The target was a Nudix hydrolase domain-containing protein from Bacilli: MFIVNVEAAINHEGKWLVIERSQKEEHAGGMLSLVGGTVELGQQPVEILESNLKREVLEEVDVEIKNVNYLYSSAFVTDKNEHVLNIVFLCEYKSGIAYPKSPDEVEDVKWMSSDQIERHSKAPVYLKESIKQAELKISLTR

The starting nanobody, numbered sequentially rather than by an antibody scheme, was: EVQLVESGGGVVQPGGSLRLSCVASRILFHFFQMAWYRQTPGNQRDWLATILDSGEAAYADSVKGRFTVSRDNAKNTVYLQMNSLRPEDTALYYCRDNFGDYWGQGTLVTVSS

Backbone model:
């Protein structure tokens, strides 16, 4: 059984929306990540991943997104032996002020270039990989 | 390169007011999203307020109703009006170009009797 997680690689004018995880998190506190969360079943039986993603982004950083497209997926096993399917979407910023709307989960919100992410000491490998894939997809569709 | 310079900090009594200013170099100033943060010794910087190029603003719950962010694009300046100040507002206050990821050096605000 998989826990399904969704993440948004949100682009605006060549920069990516990145959060810093709250220091209150038991693990990975202070690390950079994409905005996202665990998929939960809602009222709508279709487009569950996209609707969950839009809700999580709005709830965590108060941003609306558009052009939500599948980018890639990965899987991993947690220390508690939980199987996670992580699905990353390439998205565009539509509107809103990006700020830490859920401060118990999000310490800071910022817009970073791919070079800034690659060089950042708090950017884990999986964040760097997600942004590399997003940049590659943008270059192939231009 | 953008340089951000804060000013207007000082010592004020509880219940008082201060107005902070942040001037950006016009050559590299990106106007999309500017923010104010504060920091006490040994703690991380806390987000306070953000303002978009449109003038739309958002505030942390701890300062909502007491602090107002505004901007004057002709002067490359962002302001933080701080009213009803409390001793817990004592901190080093920073402005940030949140889109270019530039920080100022900070201006100290001390609220004490």
């Amino acid at each position: 059984m998989f826990i399904v997680n969704v993440e948004a690689a949100i682009n605006h004018e060549g920069k990516w929306l990145v959060i810093e995880r709250s220091q209150k998190e038991e693990h990975a506190g202070g690390m950079l990540s994409l905005v996202g969360g665990t998929v939960e079943l809602g009222q709508q039986p279709v487009e569950i991943l996209e609707s969950n993603l839009k809700r999580e982004v709005l709830e965590e950083v108060d941003v609306e997104i558009k052009n939500v497209n599948y980018l890639y997926s990965s899987a991993f096993v947690t220390d508690k032996n939980e199987h996670v399917l992580n699905i990353v979407f390439l998205c565009e910023y539509k509107s809103g002020i990006a700020y830490p709307k859920s401060p118990d989960e999000v310490e800071d919100v910022k817009w970073m270039s791919s070079d800034q992410i690659e060089r950042h000491s708090k950017a884990p490998v999986y964040l760097k990989e997600s942004i590399k894939q997003a940049e590659l997809k943008i270059s192939l569709t231009r | 390169e953008v340089q951000l310079v804060e000013s207007g900090g000082g010592v004020v009594q509880p219940g008082g007011s201060l107005r902070l200013s942040c001037v950006a170099s016009r050559i590299l100033f990106h106007f999309f999203q500017m923010a104010w943060y504060r920091q006490t010794p040994g703690n991380q910087r806390d987000w306070l307020a953000t303002i978009l190029d449109s003038g739309e603003a958002a505030y942390a719950d701890s300062v909502k109703g007491r602090f107002t962010v505004s901007r004057d694009n002709a002067k490359n300046t962002v302001y933080l009006q701080m009213n009803s100040l409390r001793p817990e507002d004592t901190a080093l206050y920073y402005c940030r170009d949140n889109f270019g990821d530039y920080w100022g050096q900070g201006t100290l605000v001390t609220v004490s009797s």

All structures and effects on binding described here were computed, reflecting a prediction model's assessment of the interface rather than any measurement.

The first design combined Q33F in CDR1 with F99L in CDR3, and predicted binding was sharply reduced. In the starting binder, Gln33 hydrogen-bonded to the backbone of target Ala98, while Phe99 rested against target His12, Lys15 and Trp111. Phenylalanine cannot make glutamine's hydrogen bond, and leucine offers less surface than an aromatic ring. Either loss could have mattered, but the variant could not be placed reliably on the target.

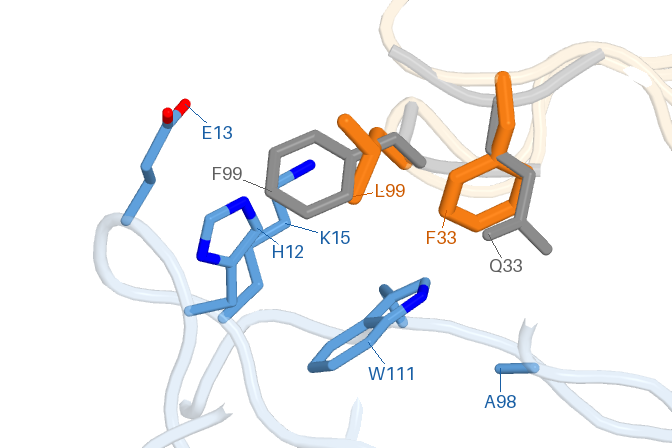
Q33F and F99L are overlaid on the parent's pose near target His12, Lys15, Ala98 and Trp111, with old side chains gray, new ones orange and target residues blue. Dashes in these pictures mark polar contacts in a single prediction; some don't hold up in repeat predictions, and the text doesn't count them.

T50W, in CDR2, also greatly reduced predicted binding. The binder's small Thr50 had sat against target Ile97, and no dependable complex emerged with tryptophan there. Although Ile97 is a hydrophobic partner, the indole ring was probably too bulky for the space beside it.

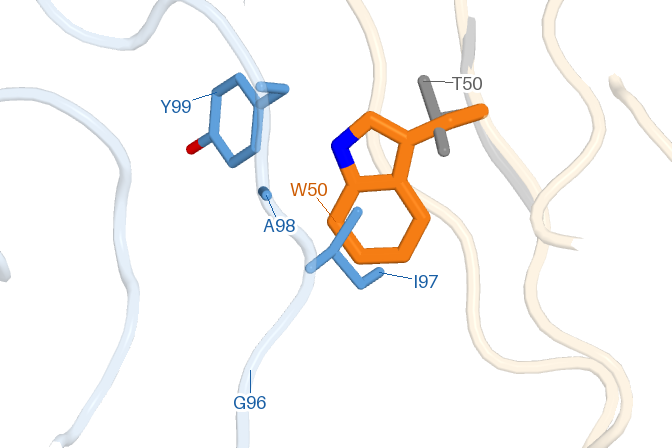
T50W is overlaid on the parent's pose beside target Gly96, Ile97, Ala98 and Tyr99.

With R96G and N98K together in CDR3, predicted binding fell far below that of the parent sequence. Binder Arg96 had formed a salt bridge with target Asp108, and binder Asn98 had hydrogen-bonded to the backbones of target Val109 and Trp111. Glycine gives up the salt bridge, and lysine would bring a long, positive side chain near target Lys110. Both are plausible costs, though the variant's position was too uncertain to check either.

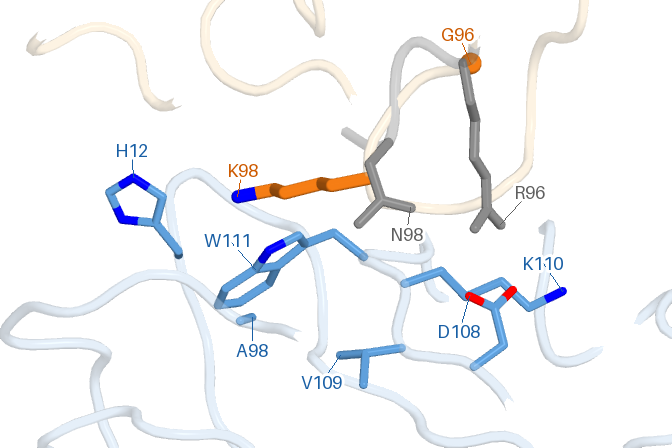
R96G and N98K are shown on the parent's pose with target Asp108, Val109, Lys110 and Trp111.

N98L on its own greatly improved predicted binding. Leucine gave up the hydrogen bond to target Val109 but kept the main-chain pairing with target Trp111. Elsewhere, binder His30 and Gln33 gained hydrogen bonds to target Glu13 and Trp111, respectively. Against that, binder Tyr37 lost its bond to target Asp108, binder Trp47 and Ala58 eased away from target Tyr99 and Ile97, and binder Asp53 came near the like-charged target Glu13. A nonpolar side chain, which sheds water more easily than an amide, may have let the binder settle more favorably around Trp111. This design became the parent sequence.

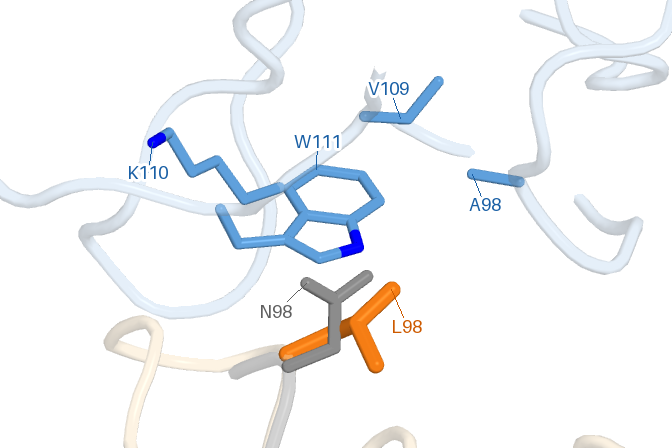
N98L is shown with target Ala98, Val109, Lys110 and Trp111.

Pairing H30Y in CDR1 with L98Y in CDR3 reduced predicted binding severely. In the parent sequence, His30 touched and hydrogen-bonded to target Glu13, while Leu98 paired with the backbone of target Trp111. The variant had no trustworthy placement. Either larger ring might have disturbed these contacts, and this design could not tell them apart.

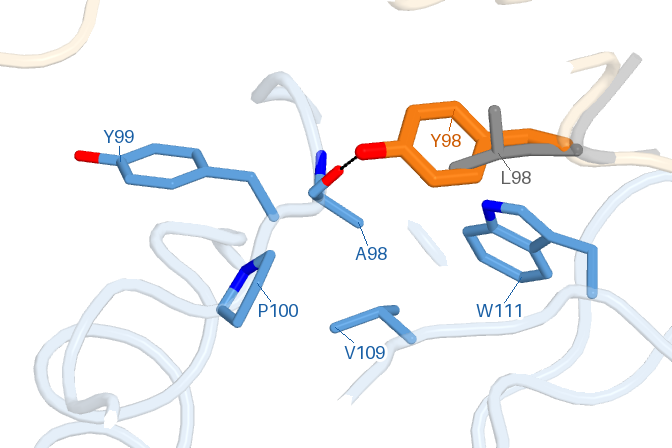
L98Y is shown with target Ala98, Tyr99, Pro100, Val109 and Trp111.

The CDR2 mutation A58I left predicted binding much reduced. Binder Ala58 had only grazed target Ile97, so a larger hydrophobic residue could in principle have filled a gap. Yet no convincing complex was obtained, and the parent's contacts did not explain why.

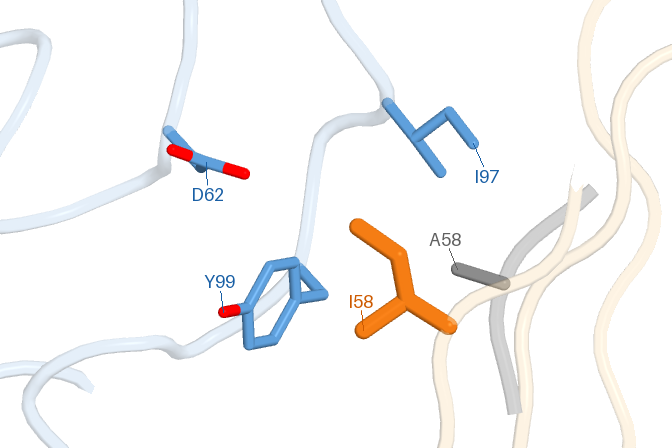
A58I is shown with target Asp62, Ile97 and Tyr99.

F99R in CDR3 caused a large reduction in predicted binding. Binder Phe99 had lain against target His12, Glu13, Lys15 and Trp111, whereas the arginine variant found no clear binding position. Arginine might pair with Glu13, but it would also approach the positive Lys15, and this patch seemed better suited to a neutral aromatic ring.

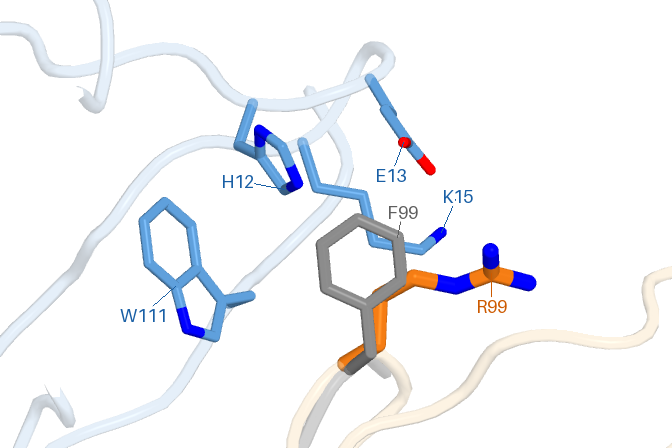
F99R is overlaid on the parent's pose among target His12, Glu13, Lys15 and Trp111.

When D101I was introduced in CDR3, predicted binding dropped steeply. Binder Asp101 had rested against target Lys110 and formed a salt bridge with it. The variant's arrangement was uncertain, but isoleucine cannot balance that charge. This may have been especially costly because the binder's positive Arg96 also lay near Lys110.

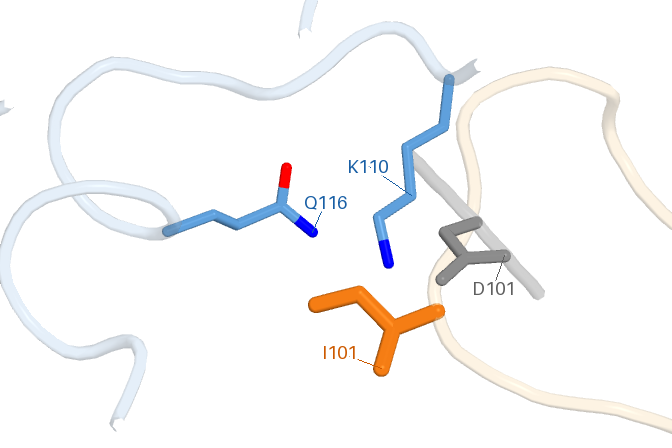
D101I is overlaid on the parent's pose near target Lys110 and Gln116.

L98G strongly reduced predicted binding as well. Binder Leu98 bonded to target Trp111 through its backbone, which glycine could also do, yet the variant was not reliably docked. The side chain therefore appeared to matter, perhaps by filling space or by restraining CDR3 in a shape that the more flexible glycine could not hold.

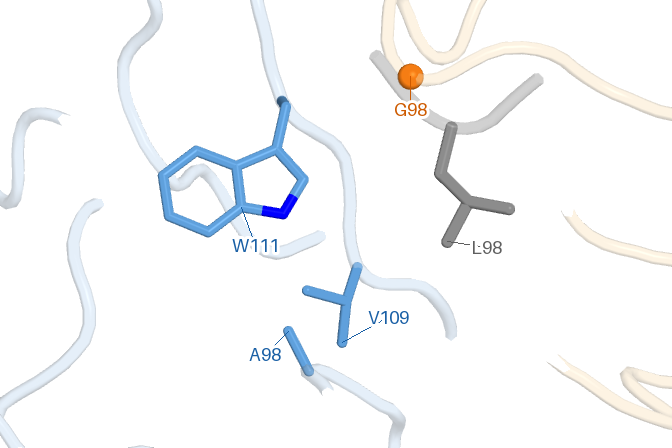
L98G is shown with target Ala98, Val109 and Trp111.

The next design carried T50I and L52I in CDR2, and predicted binding was improved. Both positions stayed against target Ile97, and binder Ile50 also reached target Tyr99. In the binder's framework, Tyr37 regained its hydrogen bond to target Asp108, and Trp47 settled against target Tyr99 and Pro100. Binder Asp53 no longer lay close to target Glu13. Isoleucine keeps threonine's branched shape without its hydroxyl, which plausibly suited this hydrophobic surface, although neither mutation was tested alone. Both were carried into the parent sequence.

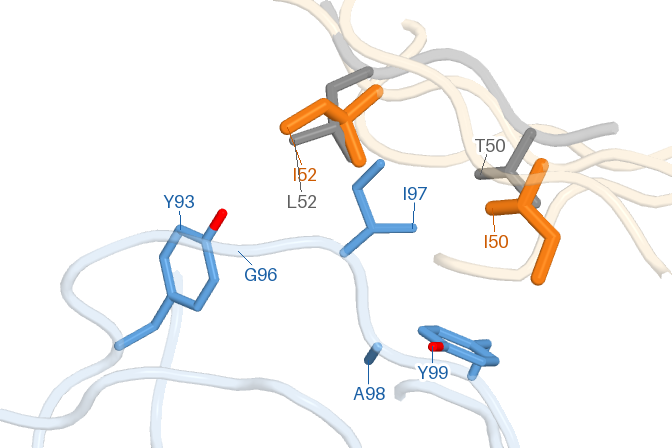
T50I and L52I are shown with target Tyr93, Ile97 and Tyr99.

Combining E56H in CDR2 with D101S in CDR3 reduced predicted binding by a wide margin. Binder His56 lay against target Ile97, as glutamate had. Binder Ser101 exchanged the salt bridge with target Lys110 for a hydrogen bond to target Gln116, and the neighboring binder Gly100 lost its backbone bonds to target Trp111 and Gln116. Binder Phe99 gained a backbone bond to target Lys15 but left target Glu13. The disturbance in CDR3 was consistent with a need for Asp101, though E56H may have contributed.

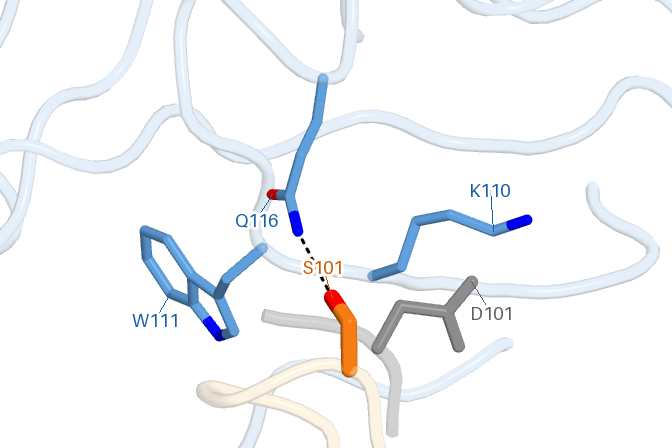
D101S is shown with target Lys110, Trp111 and Gln116.

L98Y, now as a single mutation, greatly reduced predicted binding. Tyrosine kept the backbone bond to target Trp111 and added contact with target Val109. However, binder Tyr37, Trp47 and Ala58 lost their respective contacts with target Asp108, Pro100 and Ile97. The ring apparently fitted at the expense of the wider interface. Together with the asparagine and glycine results, this suggested that binder position 98 favored a medium-sized aliphatic side chain.

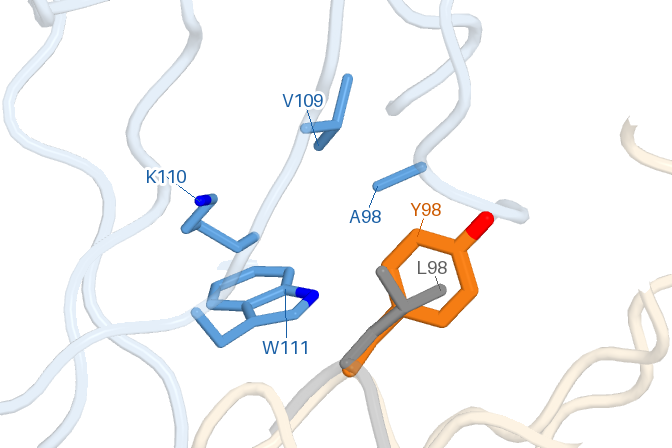
L98Y is shown with target Ala98, Val109, Lys110 and Trp111.

With Q33V in CDR1 and G100R in CDR3, predicted binding was far weaker than the parent's. Binder Gln33 had hydrogen-bonded to target Ala98 and Trp111, and the backbone of binder Gly100 to target Trp111 and Gln116. Valine lacks the polar amide, and arginine may not tolerate the loop geometry that glycine allows. No reliable structure emerged, and the two effects could not be separated.

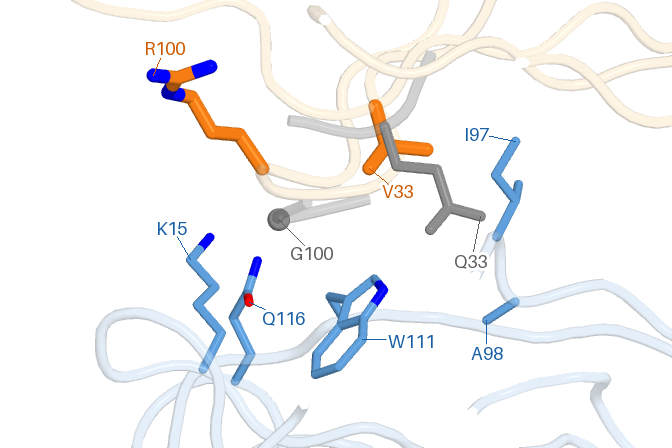
Q33V and G100R are shown with target Lys15, Ile97, Ala98, Trp111 and Gln116.

A58I was then tried on the parent sequence containing Ile50 and Ile52, and this time it improved predicted binding. Where alanine had touched only target Ile97, binder Ile58 also met target Tyr99. Binder Ile50 gave up its own contact with that tyrosine, and binder Tyr37 and Trp47 parted from target Asp108 and Pro100. Only T50I and L52I distinguished this design from the earlier A58I variant, so the reshaped CDR2 surface probably allowed the extra bulk to fit. The mutation was kept.

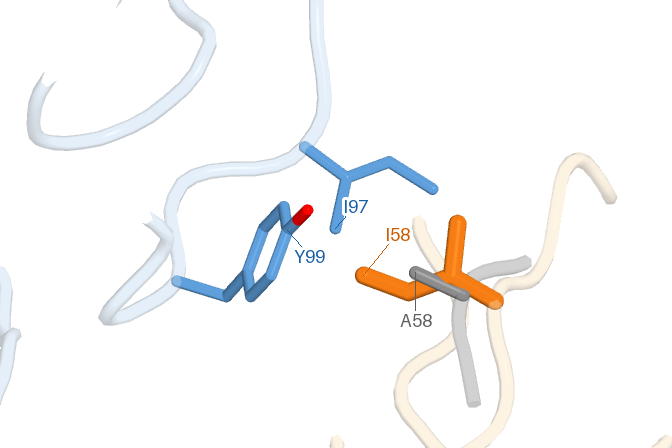
A58I is shown with target Ile97 and Tyr99.

R96N and F99W, both in CDR3, together reduced predicted binding sharply. Binder Asn96 hydrogen-bonded to target Lys110, relieving arginine's like-charge approach, but the salt bridge to target Asp108 was gone. Binder Trp99 kept phenylalanine's partners and added a backbone bond to target Lys15, while binder Ile50 again reached target Tyr99. The lost salt bridge was the most visible cost, though a penalty from the larger ring could not be excluded.

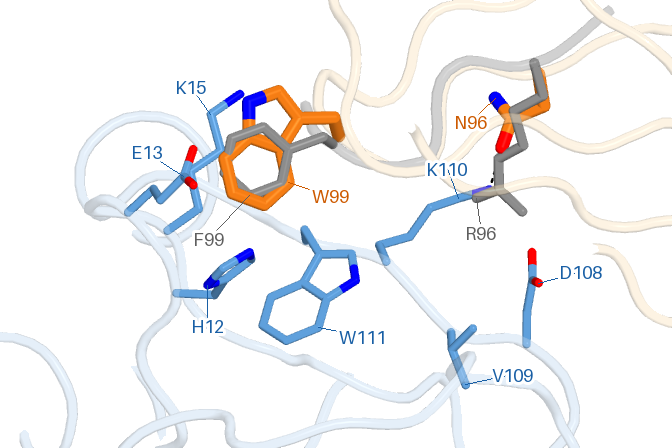
R96N and F99W are shown with target His12, Lys15, Asp108, Lys110 and Trp111.

The CDR1 mutations H30N and Q33K left predicted binding greatly reduced. Binder His30 by then only brushed target Glu13, whereas binder Gln33 still hydrogen-bonded to target Ala98 and Trp111. Lysine adds a charge and, unlike glutamine, has no side-chain hydrogen-bond acceptor. That made Q33K the likelier cause, but it was not isolated and the variant's placement was unreliable.

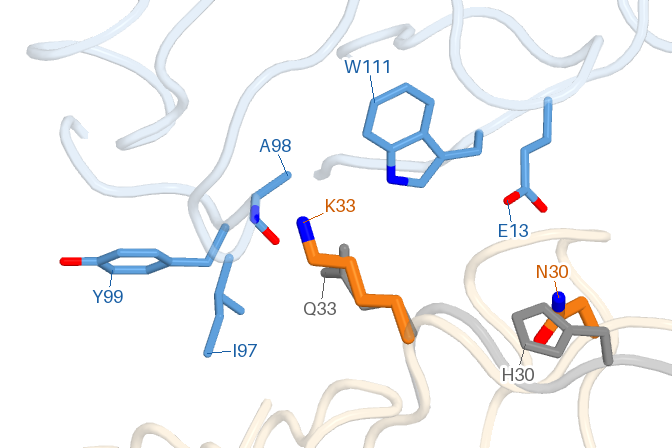
H30N and Q33K are overlaid on the parent's pose near target Glu13, Ala98 and Trp111.

The best design overall carried T50I, L52I, A58I and N98L, with a confidently modelled interface and predicted binding greatly improved over the start. Its sequence was: EVQLVESGGGVVQPGGSLRLSCVASRILFHFFQMAWYRQTPGNQRDWLAIIIDSGEAIYADSVKGRFTVSRDNAKNTVYLQMNSLRPEDTALYYCRDLFGDYWGQGTLVTVSS

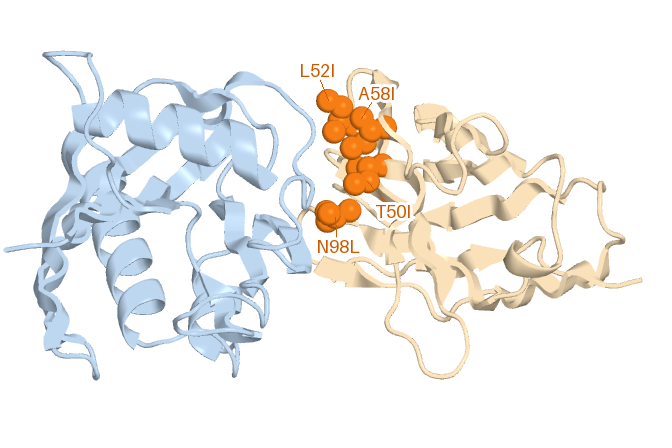
The whole final complex is shown with the target pale blue, the binder pale orange and the side chains changed by T50I, L52I, A58I and N98L as orange spheres.

Against this target, the predictions favored a CDR3 whose backbone paired with target Trp111 through binder positions 98 and 100. Leucine was the best residue tried at 98, and glycine was retained at 100. Around them, the favored designs kept binder Phe32 and Phe99 against target His12 and Trp111, Gln33 as a neutral hydrogen-bonding partner for target Ala98 and Trp111, and Arg96 and Asp101 opposite target Asp108 and Lys110. The evidence for binder Gln33, Arg96 and Gly100 came only from paired mutations, and Phe32 was never varied.

Target Ile97 and Tyr99 were best matched by branched hydrophobic side chains at binder positions 50, 52 and 58, alongside framework Trp47, with Ile58 helping only once Ile50 and Ile52 were present. On the binder, the predictions argued against bulky rings at 50 or 98, glycine at 98, arginine at 99, and giving up either salt bridge or the amide at 33.